User: The target is the translationally-controlled tumor protein homolog of Labeo rohita, and the binder is a nanobody. What is the site like?

Target sequence: MIIYKDIITGDEMFSDIYKIKESENGMMIEVEGKMISRAEGEIDDALIGGNASAEVQDEGCESTTVSGVDIVLNHKLQETSYDKKSYTAYIKDYMKAVKAKLQEVAPDRVDPFMANAPAEVKKILGNIKNFQFFTGESMNPDGMIGLLDFREDGVTPYMLFFKDGLEIEKC

Starting nanobody: EVQLVESGGGVVQPGGSLRLSCAASGFTFSEYLMYWYRQAAGIERELIASISSRSKALYVKSVKGRFTISRDNSENTMYLQMNSLRAEDTGLYYCAKGQPEGEPRRIGRRRIPDYWGQGTLVTVSS

Modelled complex:
């Protein structure tokens, strides 16, 4: 199993159990999910088969039923909110933090990221009202924000993440 | 020894305000991410706000715009200003010590902070 972690915080954002594709310019990763309903504390069967040592459910079981996007539930992503102004302020700091991490771990990615990320930010801001926003489990203010939207069918969720803000861990 | 002491809870009417405090000792407060959690009766604690060592804040959607987290690193104290309080905000409020700034979270079971205060009770009722 491959775990995609926030390079700033180390939070697990998603894994390779989903349909994953890159945007045309390679700046974004799209992760397609599904709407699910399950007993709280229940483990997704796909995660069991992928990595026996992974901690998808690390807290006690509850008797309630939870519903939502499988990506959000499986990786304990936390919903927050943004408007155009607050996202603009956030993303300026985020790009600086990603640049700093890339300088340490992938120096050849620094220039492409800084050159191409502004165009993606412009697209996000132009569509800002259609997204829901999710931070990692730790709610670290410096971390990445995953963007949730729905396909044209209105029922199939997908999430967007900056590719250069992620690192992989093979488990 | 790490100690976290919450105070400032009480009984307020809906629409009211409270300011919680968390006095910290036993660690270099200014180097750590800090949290507020809350717990309603019969359910598990929920993370509601975080603040970095540089006073950068993040909130869950349910409290954003109503609650303000802040810190005073010179006094080793964290605060939660709660405005426009609702009945569903009733619960026991905990401060918690996070991980040091600059260290990524490890993959593992310890996703919940190890160090908590005793909590301060907030009751929102008419």
């Amino acid at each position: 199993m491959i775990i995609y972690k926030d390079i700033i915080t180390g939070d697990e954002m998603f894994s390779d159990i989903y349909k994953i594709k890159e945007s045309e310019n390679g700046m974004m990763i799209e992760v397609e999910g599904k709407m699910i309903s399950r007993a709280e504390g229940e483990i997704d069967d796909a995660l069991i088969g992928g990595n026996a040592s992974a901690e998808v459910q690390d807290e006690g079981c509850e008797s309630t039923t939870v519903s939502g996007v499988d990506i959000v539930l499986n990786h304990k992503l936390q919903e927050t909110s943004y408007d155009k102004k607050s996202y603009t302020a956030y993303i300026k700091d985020y790009m600086k933090a990603v640049k700093a991490k890339l300088q340490e771990v992938a120096p050849d990615r620094v220039d492409p990221f800084m050159a191409n990320a502004p165009a993606e930010v412009k697209k996000i801001l132009g569509n800002i009202k259609n997204f829901q926003f999710f931070t990692g489990e730790s709610m670290n203010p410096d971390g990445m924000i995953g963007l949730l939207d729905f396909r044209e069918d209105g029922v199939t969720p997908y999430m967007l993440f900056f590719k250069d803000g992620l690192e992989i861990e093979k488990c | 020894e790490v100690q976290l002491v919450e105070s400032g809870g009480g009984v307020v009417q809906p629409g009211g305000s409270l300011r919680l405090s968390c006095a910290a000792s036993g660690f270099t407060f200014s180097e750590y991410l800090m949290y507020w959690y809350r717990q309603a009766a019969g359910i598990e604690r929920e993370l509601i706000a975080s603040i970095s060592s540089r006073s950068k804040a993040l909130y869950v959607k349910s409290v954003k715009g109503r609650f303000t987290i802040s810190r005073d690193n010179s006094e080793n104290t964290m605060y939660l200003q709660m405005n426009s309080l609702r009945a569903e905000d009733t619960g026991l409020y905990y401060c918690a010590k996070g991980q040091p700034e600059g260290e990524p979270r490890r993959i593992g079971r310890r996703r919940i902070p190890d160090y908590w205060g005793q909590g301060t009770l907030v009751t929102v009722s008419s």

Expert: It is mostly loops, rich in acidic residues, around target positions 7–12, 78–82 and 135–142. Numbering runs sequentially along each chain, without an antibody scheme. All structures and binding effects here are computed predictions, not measurements.

User: Estimate whether p.Pro104Lys, in the binder's CDR3, improves, impairs, or maintains binding.

Expert: It likely improves binding slightly, and becomes the working design. Proline only grazes target Thr9 and Gly10. Lysine rests against both and forms a salt bridge with target Glu167, a gain perhaps tempered by the like charge of target Lys101 nearby.

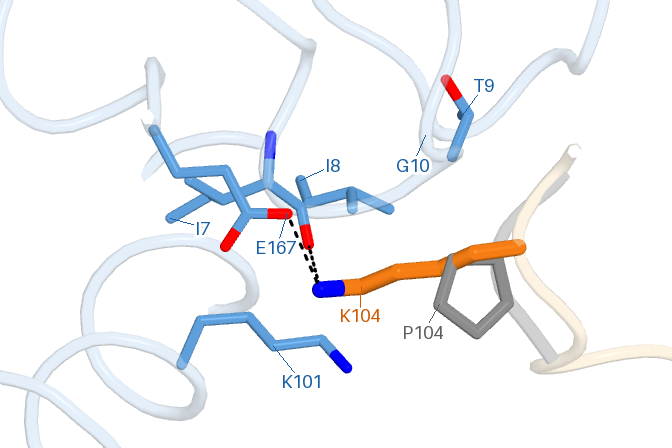
Close-up of p.Pro104Lys, old side chain gray and new orange, with target Thr9, Gly10, Lys101 and Glu167 in blue. The close-ups each come from a single predicted structure, whose polar contacts are dashed; the text follows the consensus of the predictions, so the two can differ.

User: True or false: p.Arg110Lys makes the nanobody a weaker binder.

Expert: False; predicted binding barely shifts, so arginine stays. This CDR3 residue only brushes target Lys76 and Glu137, and lysine keeps the charge without finding a lasting partner.

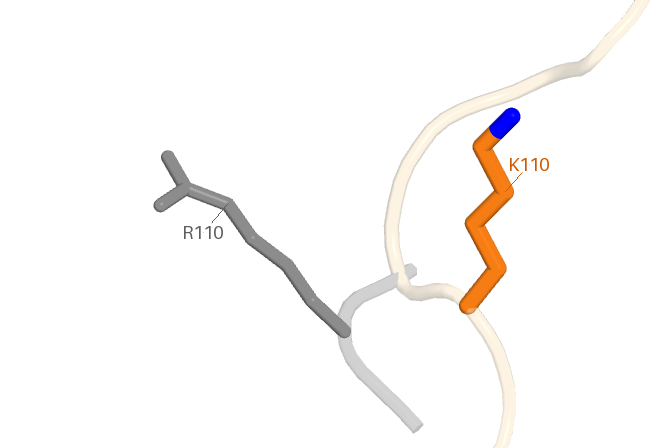
The p.Arg110Lys replacement, old binder overlaid on the new pose, with no target residue close enough to draw.

User: How does p.Leu33Tyr/p.Arg110Asn change affinity?

Expert: It is predicted to leave it about unchanged, and is not kept. In CDR1, tyrosine retains leucine's packing against target Asn140 and Pro141 and adds a hydrogen bond to target Asp142. However, binder Tyr35 loses its bond to the target's Ser138 backbone, possibly cancelling the gain. Binder Asn110 makes no stable contact.

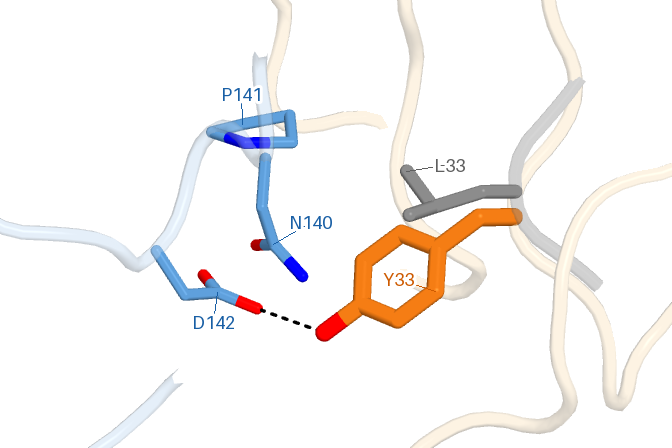
The p.Leu33Tyr replacement beside target Asn140, Pro141 and Asp142.

User: Estimate what p.Leu33Tyr/p.Tyr59Thr does to binding.

Expert: It likely maintains it, and the working design stands. Binder Tyr33 brings the same trade of hydrogen bonds. Position 59 in CDR2 bonds to target Thr80 through its backbone, which threonine supplies just as tyrosine does.

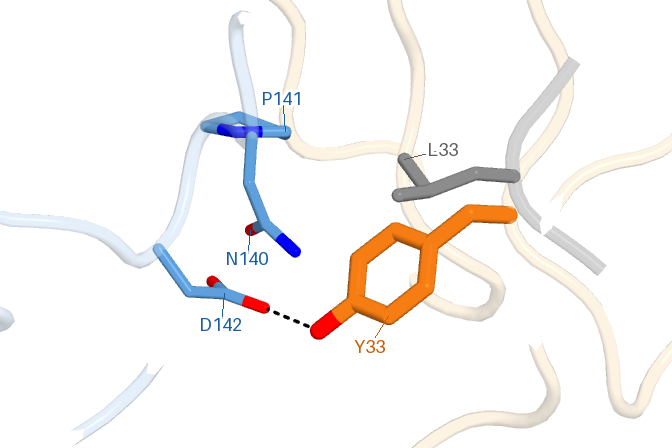
This candidate's p.Leu33Tyr, with target Asn140, Pro141 and Asp142.

User: True or false: p.Leu58Ile/p.Arg110Lys weakens binding.

Expert: False; computed binding hardly moves, and neither replacement is adopted. In CDR2, isoleucine loses leucine's contact with target Thr80 but still covers Thr135, Met139 and Pro141, suggesting that either aliphatic shape suits this largely nonpolar patch. Binder Lys110 again lacks a partner.

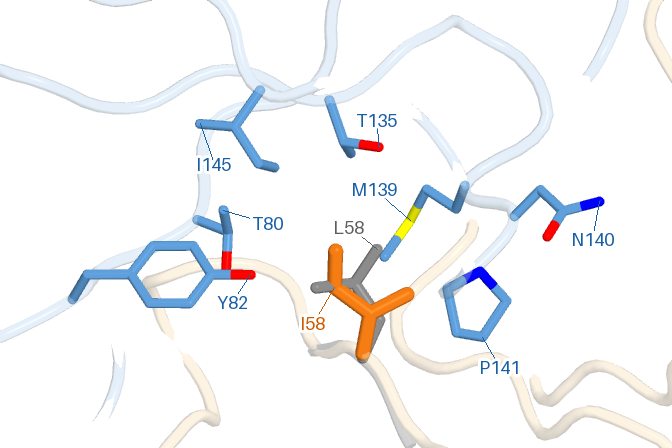
The p.Leu58Ile replacement among target Thr80, Thr135, Met139 and Pro141.

User: How does p.Ser52Thr/p.Gly108Pro/p.Pro113Val change affinity?

Expert: It raises predicted affinity slightly, and all three enter the working design. In CDR2, threonine packs against target Pro141, which serine only skims, plausibly thanks to its extra methyl group. CDR3 positions 108 and 113 have no firm contacts before or after, yet their loop's contacts shift: Ile112 settles against target Glu137 and Ser138, while Lys104 and Arg105 lose their hold. No replacement can be credited individually from this candidate.

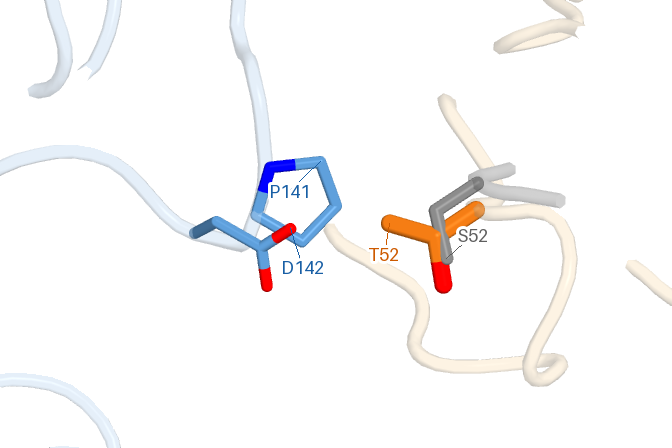
The p.Ser52Thr replacement near target Pro141 and Asp142.

User: Estimate whether p.Tyr35Ser/p.Pro108Glu/p.Ile112His improves, impairs, or maintains binding.

Expert: It likely maintains binding, and is set aside. In CDR1, the small serine gives up tyrosine's packing and hydrogen bond with target Ser138. Histidine preserves isoleucine's packing and adds a hydrogen bond to target Glu137, which may compensate. Binder Glu108 stays unengaged.

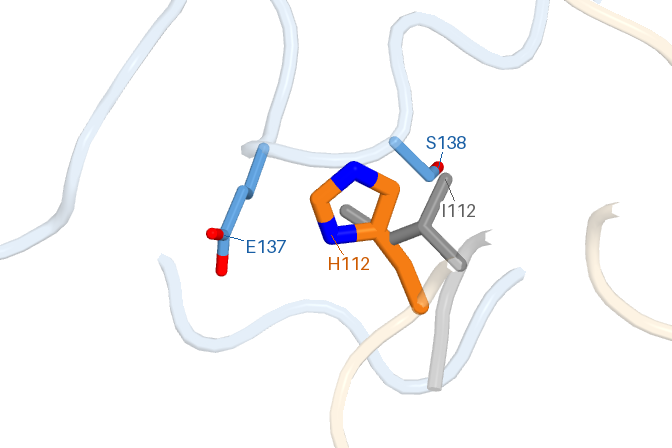
The p.Ile112His replacement with target Glu137 and Ser138.

User: True or false: p.Tyr35Asn/p.Glu101Arg makes a weaker binder.

Expert: True, it is predicted to be weaker, and is dropped. Asparagine scarcely reaches target Ser138. In CDR3, arginine removes glutamate's like-charge pairing with target Asp142 but finds no partner, and binder Arg54 loses its salt bridge to that aspartate. Since the previous candidate tolerates losing Tyr35, that loss may not be the whole cause.

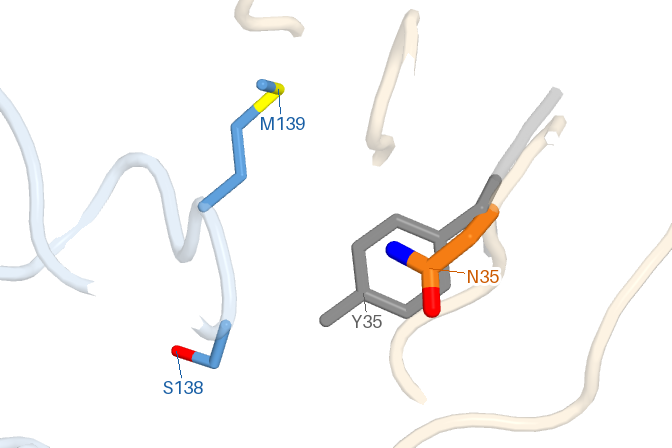
The p.Tyr35Asn replacement with target Ser138 and Met139.

User: How does p.Tyr35Asp/p.Arg105Ala change affinity?

Expert: It is expected to lower it sharply, so the working design stays. No reliable pose emerges, leaving no new contacts to interpret. Adding a negative charge and removing a positive one could disfavor this acidic site, but the two effects cannot be separated.

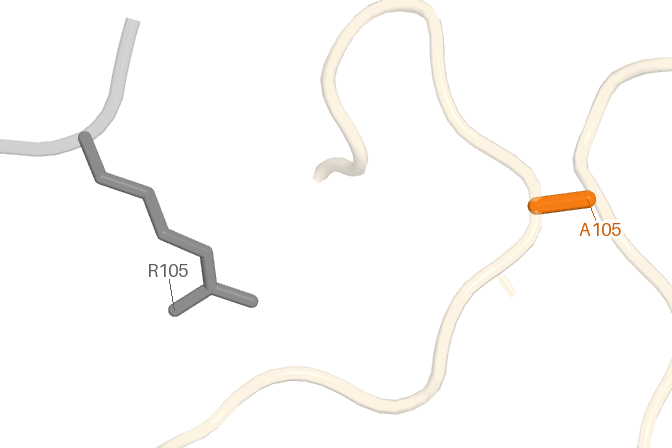
The p.Arg105Ala replacement, old binder overlaid on the new pose, with no target residue near enough to draw.

User: Estimate the effect of the reversal p.Thr52Ser.

Expert: It likely maintains binding, and threonine stays. Packing against target Pro141 fades, while binder Lys104 regains its salt bridge to target Glu167. Threonine alone therefore seems not to explain the earlier gain.

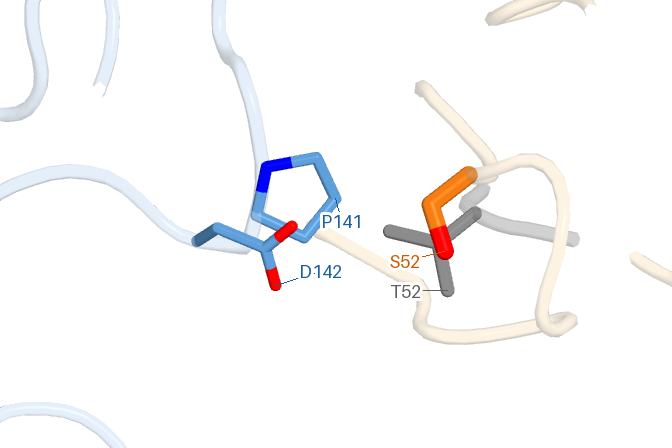
The p.Thr52Ser replacement near target Pro141 and Asp142.

User: True or false: p.Lys56Leu/p.Arg105Leu/p.Pro108Arg weakens binding.

Expert: False; modelled binding is much the same, and nothing is carried forward. In CDR2, Leu56 still lies against target Pro141 but forfeits lysine's salt bridges to target Asp93 and Asp142. Perhaps in compensation, binder Leu105 makes a backbone hydrogen bond with target Thr9 and touches Asp11 and Ser138, whereas the working design's arginine has no settled contact. Binder Arg108 engages nothing.

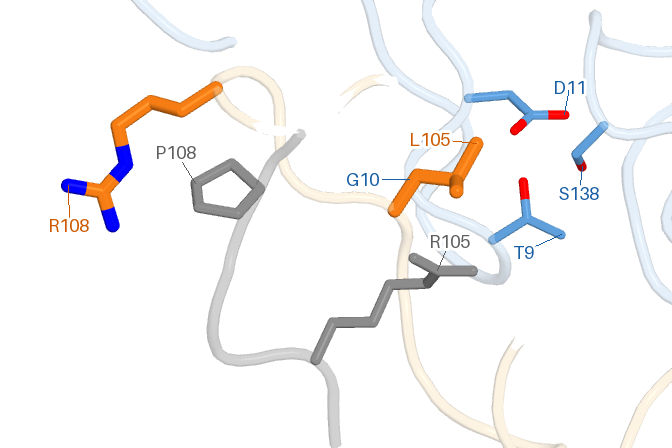
The p.Arg105Leu/p.Pro108Arg replacements, old binder overlaid on the new pose, with target Thr9, Gly10, Asp11 and Ser138.

User: How does p.Lys104Asn/p.Pro108Asn/p.Arg109His change affinity?

Expert: Predicted affinity stays about level, and the candidate is not retained. None of the three outgoing residues holds the target steadily. Of the new ones, only Asn104 does, bonding to the backbone of target Ile7 and Ile8 and packing against Ile8 and Thr9. The contacts do not explain why this brings no gain.

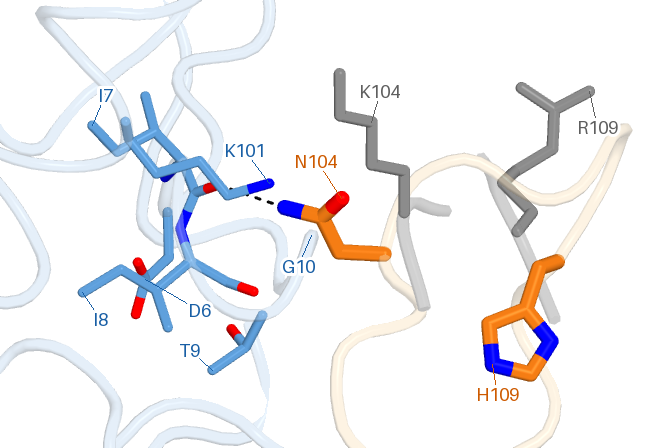
The p.Lys104Asn/p.Arg109His replacements, old binder overlaid on the new pose, with target Ile7, Ile8 and Thr9.

User: Estimate whether p.Leu33His improves, impairs, or maintains binding.

Expert: It likely maintains binding, and leucine remains. Histidine only grazes target Asn140, where leucine packs. Together with the tyrosine candidates, this suggests a tolerant position.

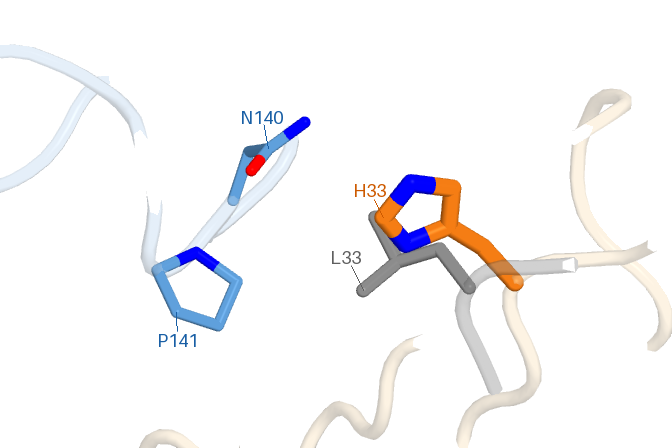
The p.Leu33His replacement beside target Asn140 and Pro141.

User: True or false: p.Pro100Lys/p.Glu101Asp makes a weaker binder.

Expert: False, it is predicted to be stronger, and becomes the working design. Binder position 100 has no lasting contact either way, and Asp101, like glutamate, sits near the negative target Asp142. Further along CDR3, however, Lys104 recovers its salt bridge to target Glu167, and Arg105 its backbone bond to target Thr9. The pair may let the loop settle better, and added positive charge may suit the site, but neither replacement is tested alone.

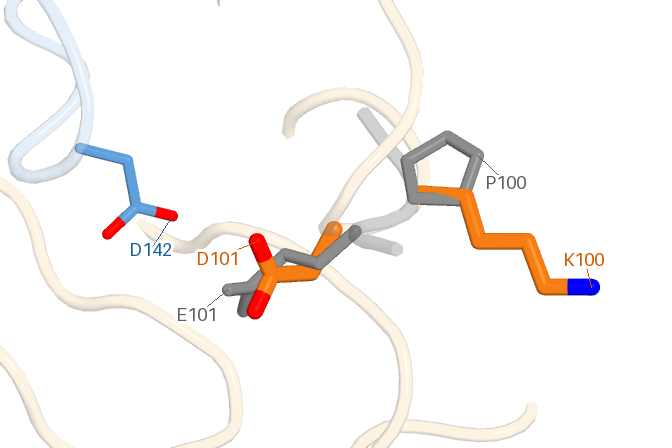
The p.Pro100Lys/p.Glu101Asp replacements with target Asp142.

User: How does p.Lys104Pro change affinity?

Expert: It lowers predicted affinity, so lysine stays. Proline touches target Thr9 and makes a backbone hydrogen bond with Gly10, but cannot pair with target Glu167. Binder Arg105 also loses its bond to target Thr9 and its salt bridges to Asp11 and Glu137, so the cost appears to spread along the loop.

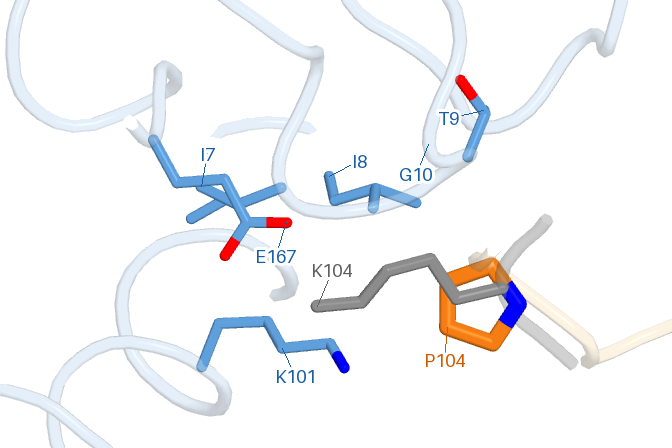
The p.Lys104Pro replacement with target Thr9, Gly10, Lys101 and Glu167.

User: Which design comes out best overall?

Expert: The one carrying p.Ser52Thr/p.Pro100Lys/p.Glu101Asp/p.Pro104Lys/p.Gly108Pro/p.Pro113Val. It is predicted to bind far better than the start, with a confidently modelled interface.

Its sequence: EVQLVESGGGVVQPGGSLRLSCAASGFTFSEYLMYWYRQAAGIERELIASITSRSKALYVKSVKGRFTISRDNSENTMYLQMNSLRAEDTGLYYCAKGQKDGEKRRIPRRRIVDYWGQGTLVTVSS

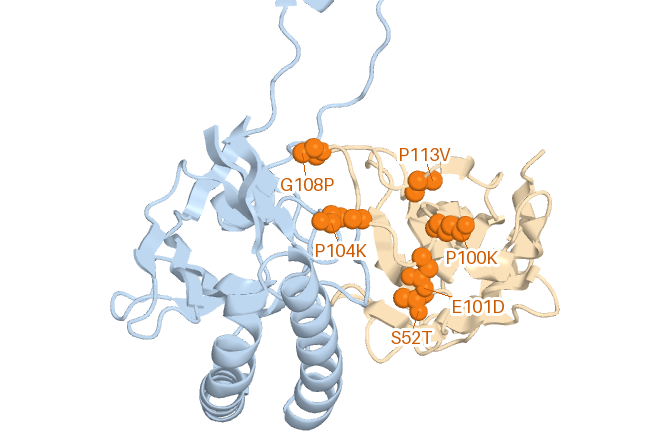
The whole final complex, target pale blue and binder pale orange, with side chains that differ from the start as orange spheres.

User: What does this target want from a binder?

Expert: The predictions favor a nonpolar center surrounded by positive charge. Binder Leu47, Ser50, Thr52, Leu58 and Val60 cover target Met139 and Pro141, while binder Tyr35 and Ser50 offer hydroxyls to the target backbone. Around them, binder Arg54 and Lys56 pair with target Asp142, and binder Lys61 with target Glu79. In CDR3, Lys104 meets target Glu167, Arg105 meets target Asp11 and Glu137, and Arg109 meets target Glu12.

Lysine at binder position 104 has the clearest support, beating proline in both directions, although asparagine is tolerated in a combination made when the lysine is disengaged. Binder Lys100 with Asp101 is also favored, apparently indirectly. Positions 33, 58, 59 and 110 accept the alternatives tried without benefit.

The predictions disfavor proline at 104, p.Tyr35Asn/p.Glu101Arg and, most strongly, p.Tyr35Asp/p.Arg105Ala. They also suggest judging each new contact by what the rest of the interface gives up for it.